How can a small helical protein grip a site made mostly of loops? Loops expose greasy side chains alongside polar backbone groups, and burying either changes its relationship with water. The target here is a bacterial HIT domain-containing protein, and its partner is an 88-residue minibinder.

Target sequence: MHNHASENYQCPICLAVEGVENGETMIKQTDIFFKDEQVMAFISSKFDKNGGHPLIVPIKHYENLYDLPTEIGARIFDLARQVALAVKETTHCDGITAMQNNEPAGDQHAFHYHFHIYPRYSGDELHSSILDTRVSSPEERVVLANSLRSYLEIRDK

Starting binder: SSEFRKFFSSAEEFYDYVMSKDEDFLVELMEKDFARMREFFEHALQELMNKIERKGPLELYKKFVELRELYHRIEDRAEERYGRGFRR

Folding the sequences together gives this model.
């Protein structure tokens, strides 16, 4: 078995998709900067030395890479390209790390497929010490979310 | 780590332990065994973060913040009292 979530797993990402804000999810609706019927993009609650980063998820609950329908994967990849460009323009980073983790041994700890877009800077470390990691405030996240949303809206035109 | 598990069964147990201690004791421990202190705090913080990411419980976030702040505070106090040499 490659799925690790229990039958009664209360997925914090699914709660956010449904518009729920309670103690079972750290995600706020103001974190979301893109959402359609297939995919959603929002700012991760976890900030490191480089600040925040977006996550791209399917609307439907697929736990990992193995469960993800090819059509949804293609949509996520297409959005990831656009989000990566938005991140470069808004943060002026030196590069992008795009990654997705599967299973606890692969460093997946929320059991809903999520694709990271990390801004990177020359000389930084992707694996910052947990001592330099924090859960950001909603106010911090909304600034980045608004910037990315604005960029994506302009590009759509 | 396996070393962490010799002393604590969970991050929450470690949290309860360090929060129950006199801060001067923790500052002395930081100087005497920096590597173990850092490793245990990192282990506990990572475990709490993984749980937060999995379920998103706000109570664990509060413990995460308090532990991280305590680590930095006792490290700063150890540096002030003993200089930088304890960091080996």
């Amino acid at each position: 078995m490659h799925n690790h979530a229990s039958e009664n797993y209360q997925c914090p990402i699914c709660l956010a998709v449904e518009g729920v804000e309670n103690g079972e999810t750290m995600i706020k609706q103001t974190d979301i900067f893109f959402k359609d019927e297939q995919v959603m993009a929002f700012i991760s609650s976890k900030f490191d030395k480089n600040g925040g980063h977006p996550l791209i998820v399917p609307i439907k609950h697929y736990e990992n890479l193995y469960d993800l329908p090819t059509e949804i994967g293609a949509r996520i990849f297409d959005l990831a390209r656009q989000v990566a460009l938005a991140v470069k323009e808004t943060t002026h980073c030196d590069g992008i790390t795009a990654m997705q983790n599967n299973e606890p041994a692969g460093d997946q700890h929320a059991f809903h497929y999520h694709f990271h877009i990390y801004p990177r800077y020359s000389g930084d470390e992707l694996h910052s010490s947990i001592l330099d990691t924090r859960v950001s405030s909603p106010e911090e996240r909304v600034v980045l979310a608004n910037s990315l949303r604005s960029y994506l809206e302009i590009r759509d035109k | 780590s396996s070393e962490f598990r010799k002393f604590f069964s969970s991050a929450e147990e470690f949290y309860d332990y360090v929060m129950s201690k006199d801060e001067d004791f923790l500052v002395e421990l930081m100087e005497k065994d920096f590597a173990r202190m850092r490793e245990f705090f990192e282990h506990a913080l990572q475990e709490l973060m993984n749980k937060i990411e999995r379920k998103g419980p706000l109570e664990l976030y509060k413990k995460f913040v308090e532990l991280r702040e305590l680590y930095h505070r006792i490290e700063d106090r150890a540096e002030e009292r003993y200089g930088r040499g304890f960091r080996r």

All structures and outcomes below are model predictions, untested by experiment. Each design is compared with the parent sequence, meaning the best so far. Residues belong to the binder unless marked as the target's.

## Design 1: E42A

What happens when E42A trims a glutamate on helix 4 to alanine?

Result: The design ranks lower. E42 hydrogen-bonds to target S129 and rests against target I130 and L131. Alanine lacks both its polar tip and its reach, which may explain why no reliable complex is predicted.

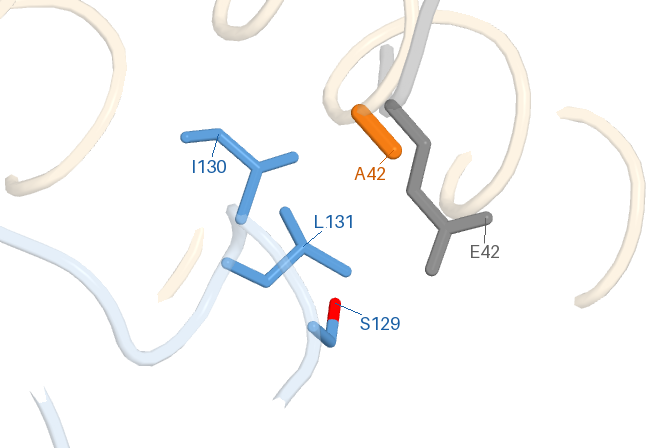
E42A is shown with the old side chain in gray, the new in orange, and target S129, I130 and L131 in blue. Here and below, any dashes link polar atoms that lie close in one sampled model; the text counts only contacts that most of the models share.

## Design 2: M49L and L58E

How does M49L on helix 4 fare alongside L58E on helix 5?

Result: Computed binding goes down. M49 touches target K46, I130 and V135, while L58 meets target G23 and M26. The variant's placement is uncertain, and either branching at 49 or charge at 58 could be responsible.

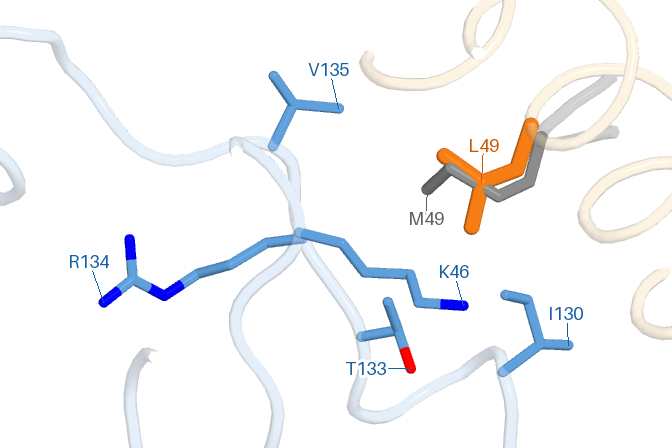
M49L is shown near target K46, I130 and V135.

## Design 3: F64Y

What does adding a hydroxyl through F64Y do on helix 5?

Result: The modelled interface deteriorates sharply. F64 lies against target I130 and T133. A polar tip may be hard to accommodate in this parent sequence, though the variant's geometry is too uncertain to tell.

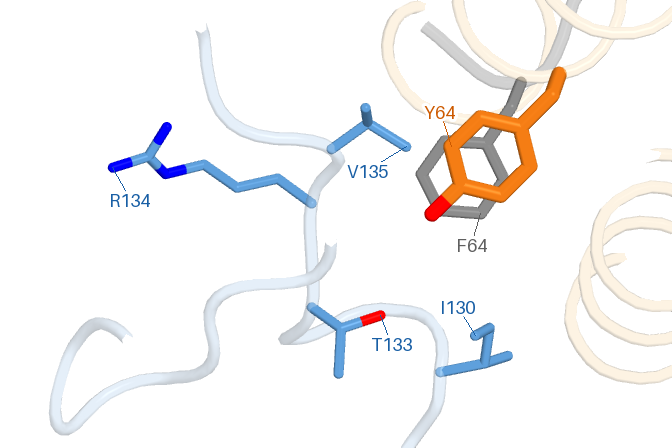
F64Y appears beside target I130 and T133.

## Design 4: E42R

What follows when E42R reverses a charge on helix 4?

Result: The mutation is expected to reduce affinity greatly, and no dependable binding mode emerges. Since alanine also loses ground, glutamate's particular length and charge seem suited to target S129, I130 and L131.

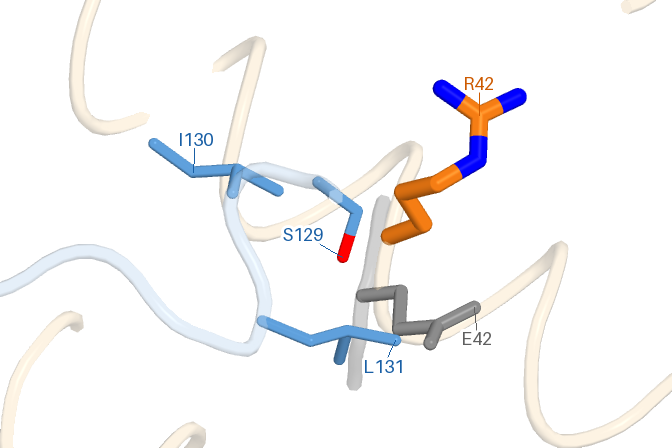
E42R is drawn with target S129, I130 and L131.

## Design 5: R68L

How does R68L, a swap to a nonpolar side chain on helix 5, perform?

Result: It ranks far lower. R68 contacts target L131 and T133, hydrogen-bonding to the latter's backbone. Leucine's side chain cannot donate that bond, a plausible reason why the binder can no longer be placed reliably.

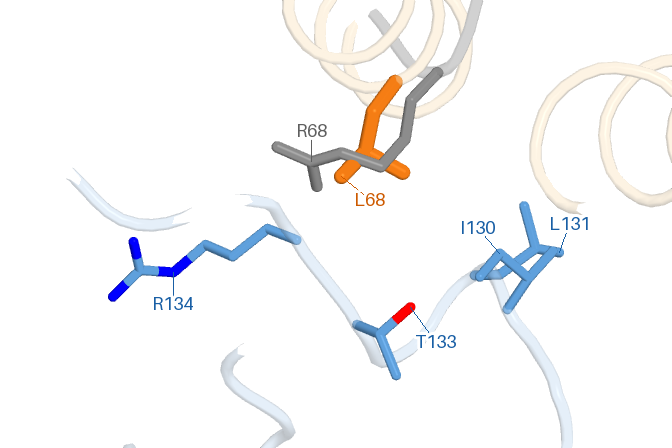
R68L is shown by target L131 and T133.

## Design 6: P57D and L58N

What comes of pairing P57D, in the loop before helix 5, with neighbouring L58N?

Result: The modelled interface improves, and both mutations join the parent sequence. P57 only grazes target G23, whereas D57 forms a hydrogen bond with it, backbone to backbone. N58 gives up most of leucine's packing, but new main-chain bonds link R54 to target H109 and G56 to target E24. The loop probably settles differently, although neither mutation can be credited alone.

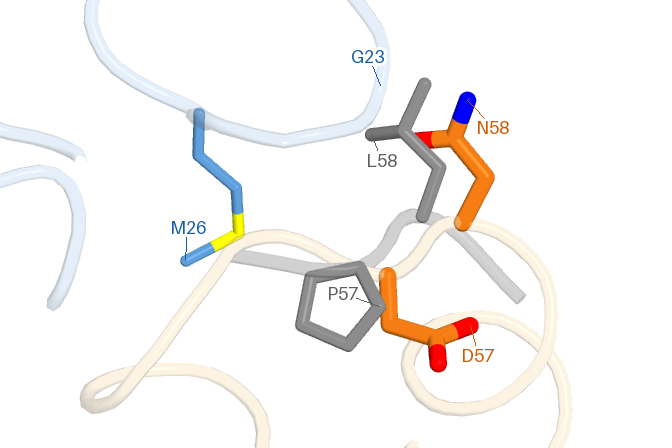
P57D and L58N appear with target G23 and M26.

## Design 7: E53M

What if E53M exchanges an acid on helix 4 for methionine?

Result: Computed binding drops steeply. E53 forms a salt bridge with target K46, which neutral methionine cannot reproduce. That loss likely explains the absence of a convincing complex.

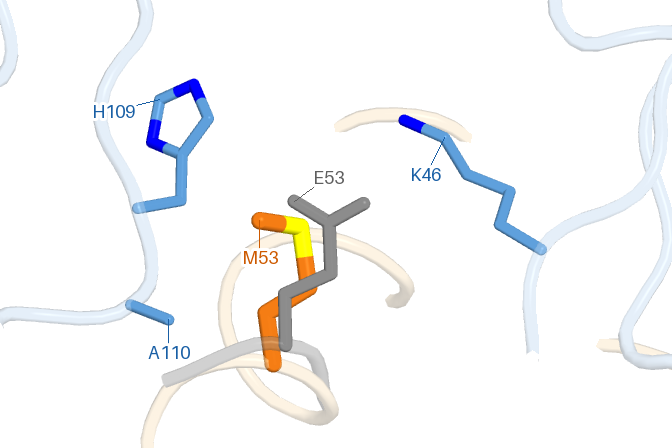
E53M is overlaid on the earlier design's pose near target K46, H109 and A110.

## Design 8: I52T

How does helix 4 respond to I52T, a smaller and more polar residue?

Result: The design ranks much lower. T52 actually packs against target M26, which I52 only brushes. However, G56 and D57 lose their backbone bonds to target E24 and G23, and H72 stops packing against target L131. The cost appears to arise away from the mutation itself.

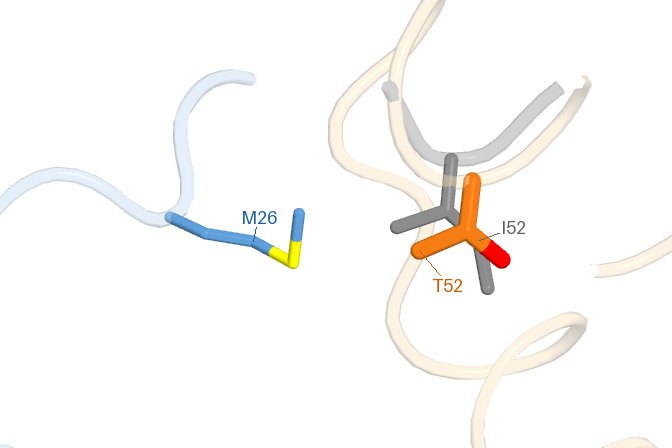
I52T is shown next to target M26.

## Design 9: M49E and H72M

What is the effect of M49E on helix 4 together with H72M on helix 5?

Result: Predicted affinity falls greatly, leaving the binding mode unresolved. M49E puts charge where methionine meets nonpolar target I130 and V135, while H72M removes a side chain that hydrogen-bonds to the backbone of target L131. Either could be costly.

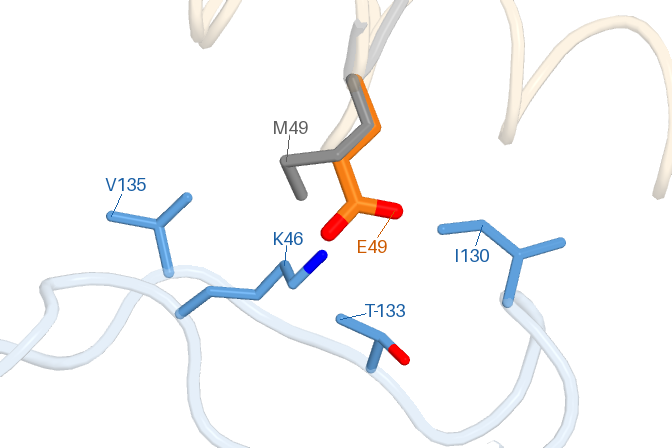
M49E is superimposed on the earlier design's pose beside target K46, I130 and V135.

## Design 10: Q46N and I52A

What happens when Q46N and I52A shorten two side chains on helix 4?

Result: The modelled interface deteriorates severely. Q46 leans on target I130, and I52 lightly touches target M26. Lost reach or lost support for the nearby loop may matter, but there is no trustworthy structure to distinguish them.

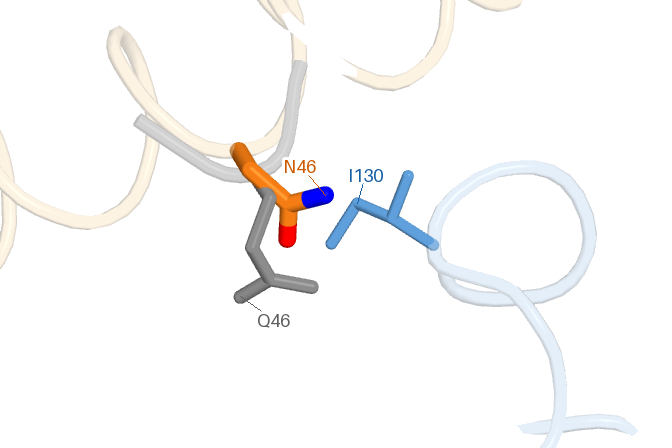
Q46N is drawn beside target I130.

## Design 11: R68Q

How does R68Q, neutral but still polar, fare on helix 5?

Result: Computed binding goes up, and Q68 is carried forward. R68 hydrogen-bonds to the backbone of target L131 and T133. Q68 keeps both links, adds one to the backbone of target I130, and packs against target L131. An amide both donates and accepts hydrogen bonds, which probably suits this exposed main chain.

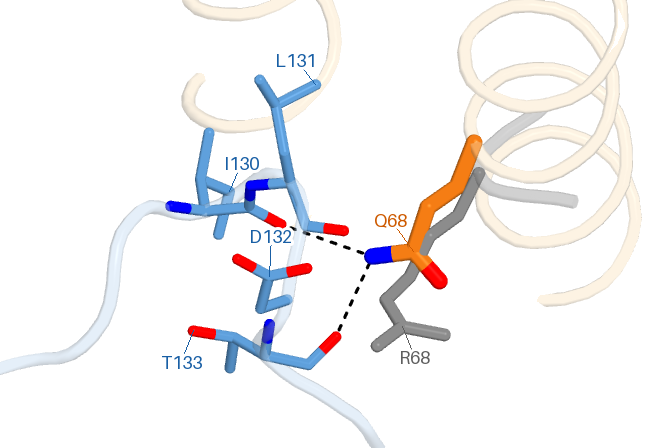
R68Q is shown with target I130, L131, D132 and T133.

## Design 12: F41S

What does removing an aromatic ring from helix 4 through F41S do?

Result: The ranking is essentially unchanged, and the parent sequence keeps F41. The ring only skims target L131 and serine makes no lasting contact, suggesting that this position adds little to the interface.

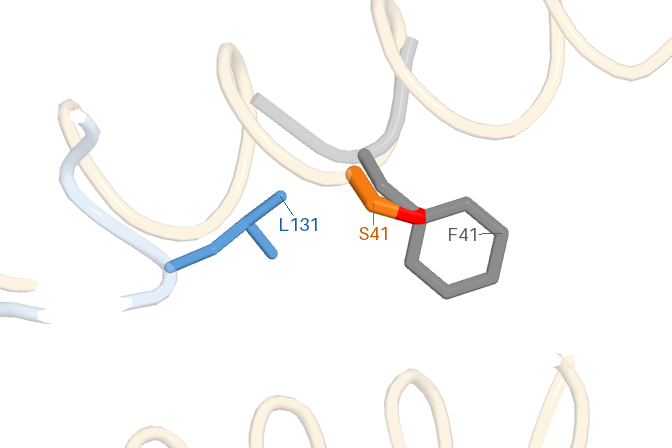
F41S appears near target L131.

## Design 13: F64Y

How does F64Y behave in the current parent sequence?

Result: Computed binding holds about steady, so F64 stays. Y64 preserves the packing against target I130 and hydrogen-bonds to the backbone of target I130 and T133, perhaps just repaying the cost of taking its hydroxyl out of water. The contrast with design 3 shows that a mutation's predicted effect can depend on the surrounding sequence.

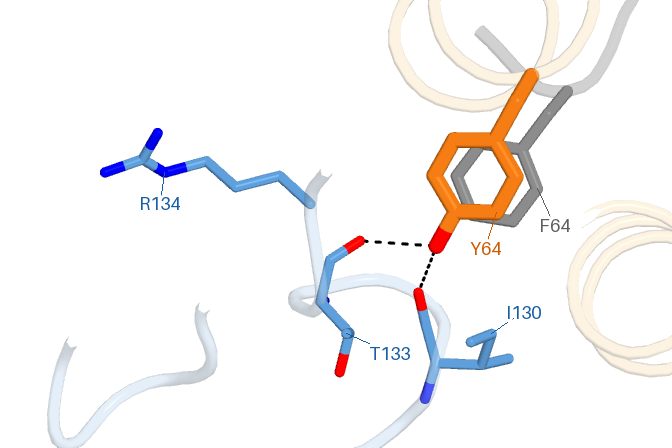
F64Y is drawn with target I130, T133 and R134.

## Design 14: M49Q

What if M49Q places an amide of similar length on helix 4?

Result: This is expected to reduce affinity. Q49 retains methionine's contact with target I130 but loses target K46 and V135. Q46 also leaves target I130, and the salt bridge from E53 to target K46 disappears. Methionine's flexible, nonpolar chain may help seat its neighbours.

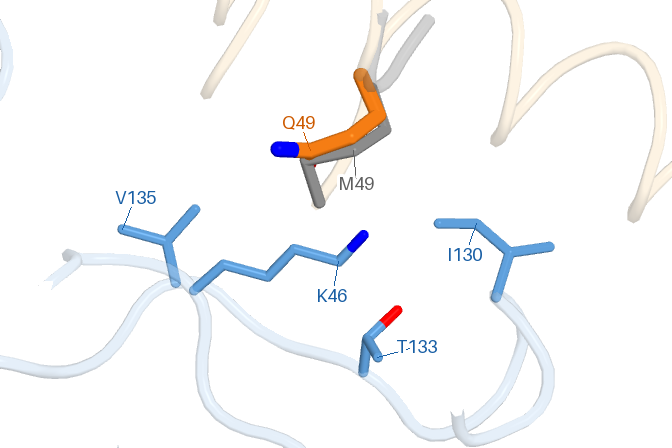
M49Q is shown among target K46, I130 and V135.

## Design 15: Q68Y

What follows when Q68Y brings a bulky ring to helix 5?

Result: The modelled interface deteriorates. Y68 keeps the packing and hydrogen bond with target L131 but loses the bonds to the backbone of target I130 and T133. One hydroxyl apparently cannot do the work of the amide.

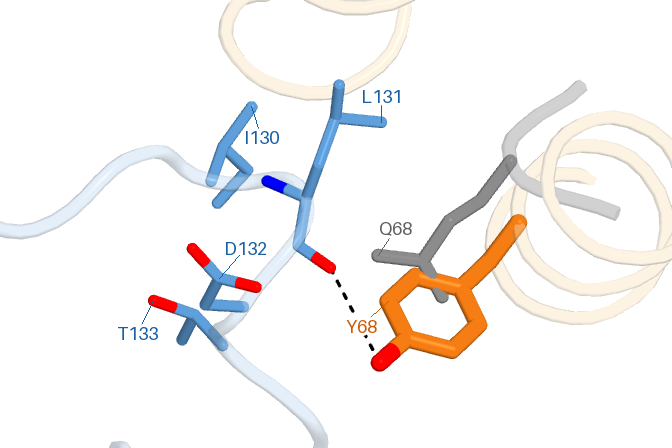
Q68Y appears alongside target I130, L131 and T133.

## Design 16: Y61T

How does Y61T, trading a ring on helix 5 for a short branched side chain, perform?

Result: It ranks higher and becomes the parent sequence. Both residues sit against target V135, so the contacts do not explain the gain.

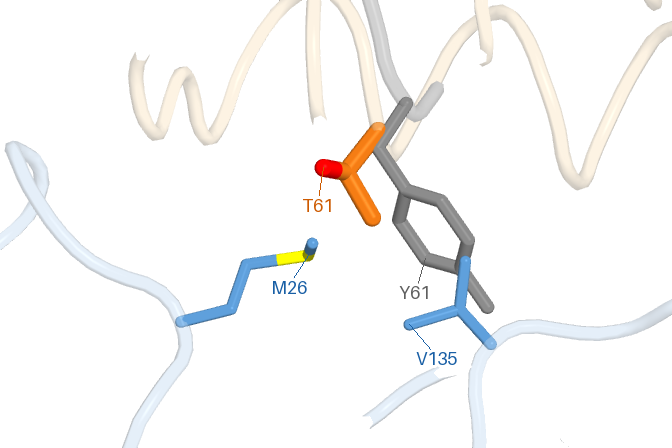
Y61T is shown with target M26 and V135.

## Design 17: E53M

What does E53M do with Q68 and T61 in place?

Result: Computed binding again goes down sharply, with no well-defined complex. E53 both packs against target K46 and pairs with its charge. The repeated loss supports the inference that this salt bridge matters.

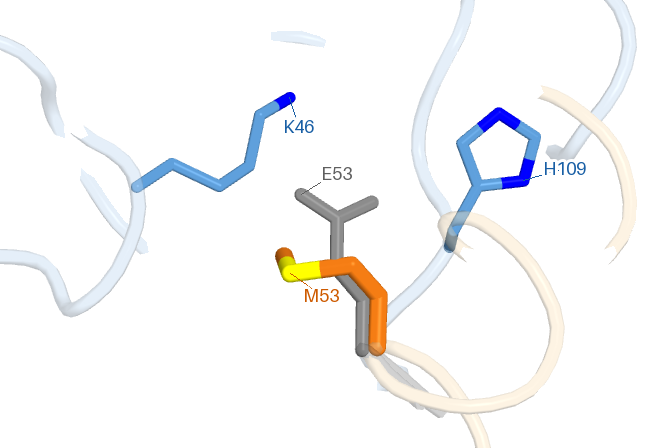
E53M is laid over the earlier design's pose near target K46 and H109.

## What the predictions favor

The overall best is design 16, which carries P57D, L58N, Y61T and R68Q. It ranks far above the start, and its interface is predicted with confidence.

Final binder: SSEFRKFFSSAEEFYDYVMSKDEDFLVELMEKDFARMREFFEHALQELMNKIERKGDNELTKKFVELQELYHRIEDRAEERYGRGFRR

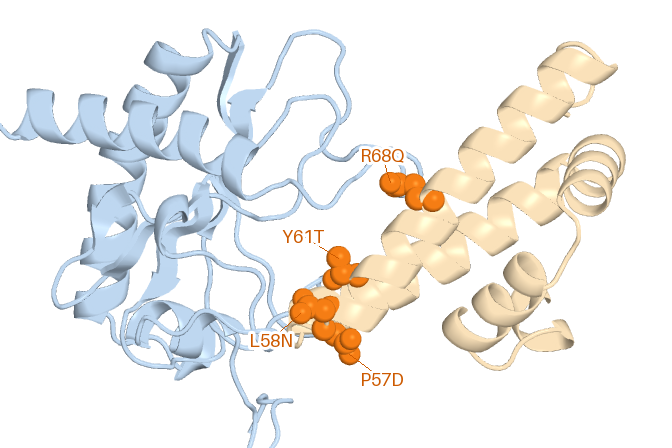
The final complex shows the target in pale blue and the binder in pale orange, with side chains that differ from the start as orange spheres.

The predictions favor covering target I130 and L131 from two helices, using R38, E42, L45, Q46 and M49 on helix 4 and F64, Q68, Y71 and H72 on helix 5. Among the residues tried, they prefer glutamate at 42, flexible nonpolar methionine at 49, and an acid at 53 opposite target K46.

They also favor partners for the target's exposed backbone: glutamine's amide at 68, and a loop whose main chain bonds to target G23 and E24, as seen with D57, N58 and a retained I52. Small threonine is preferred to tyrosine at 61, while position 41 tolerates serine and tyrosine at 64 is at best neutral. The changes to avoid are shortening or reversing the charge at 42, making 49 or 52 polar, removing the charge at 53, and placing a nonpolar or aromatic side chain at 68.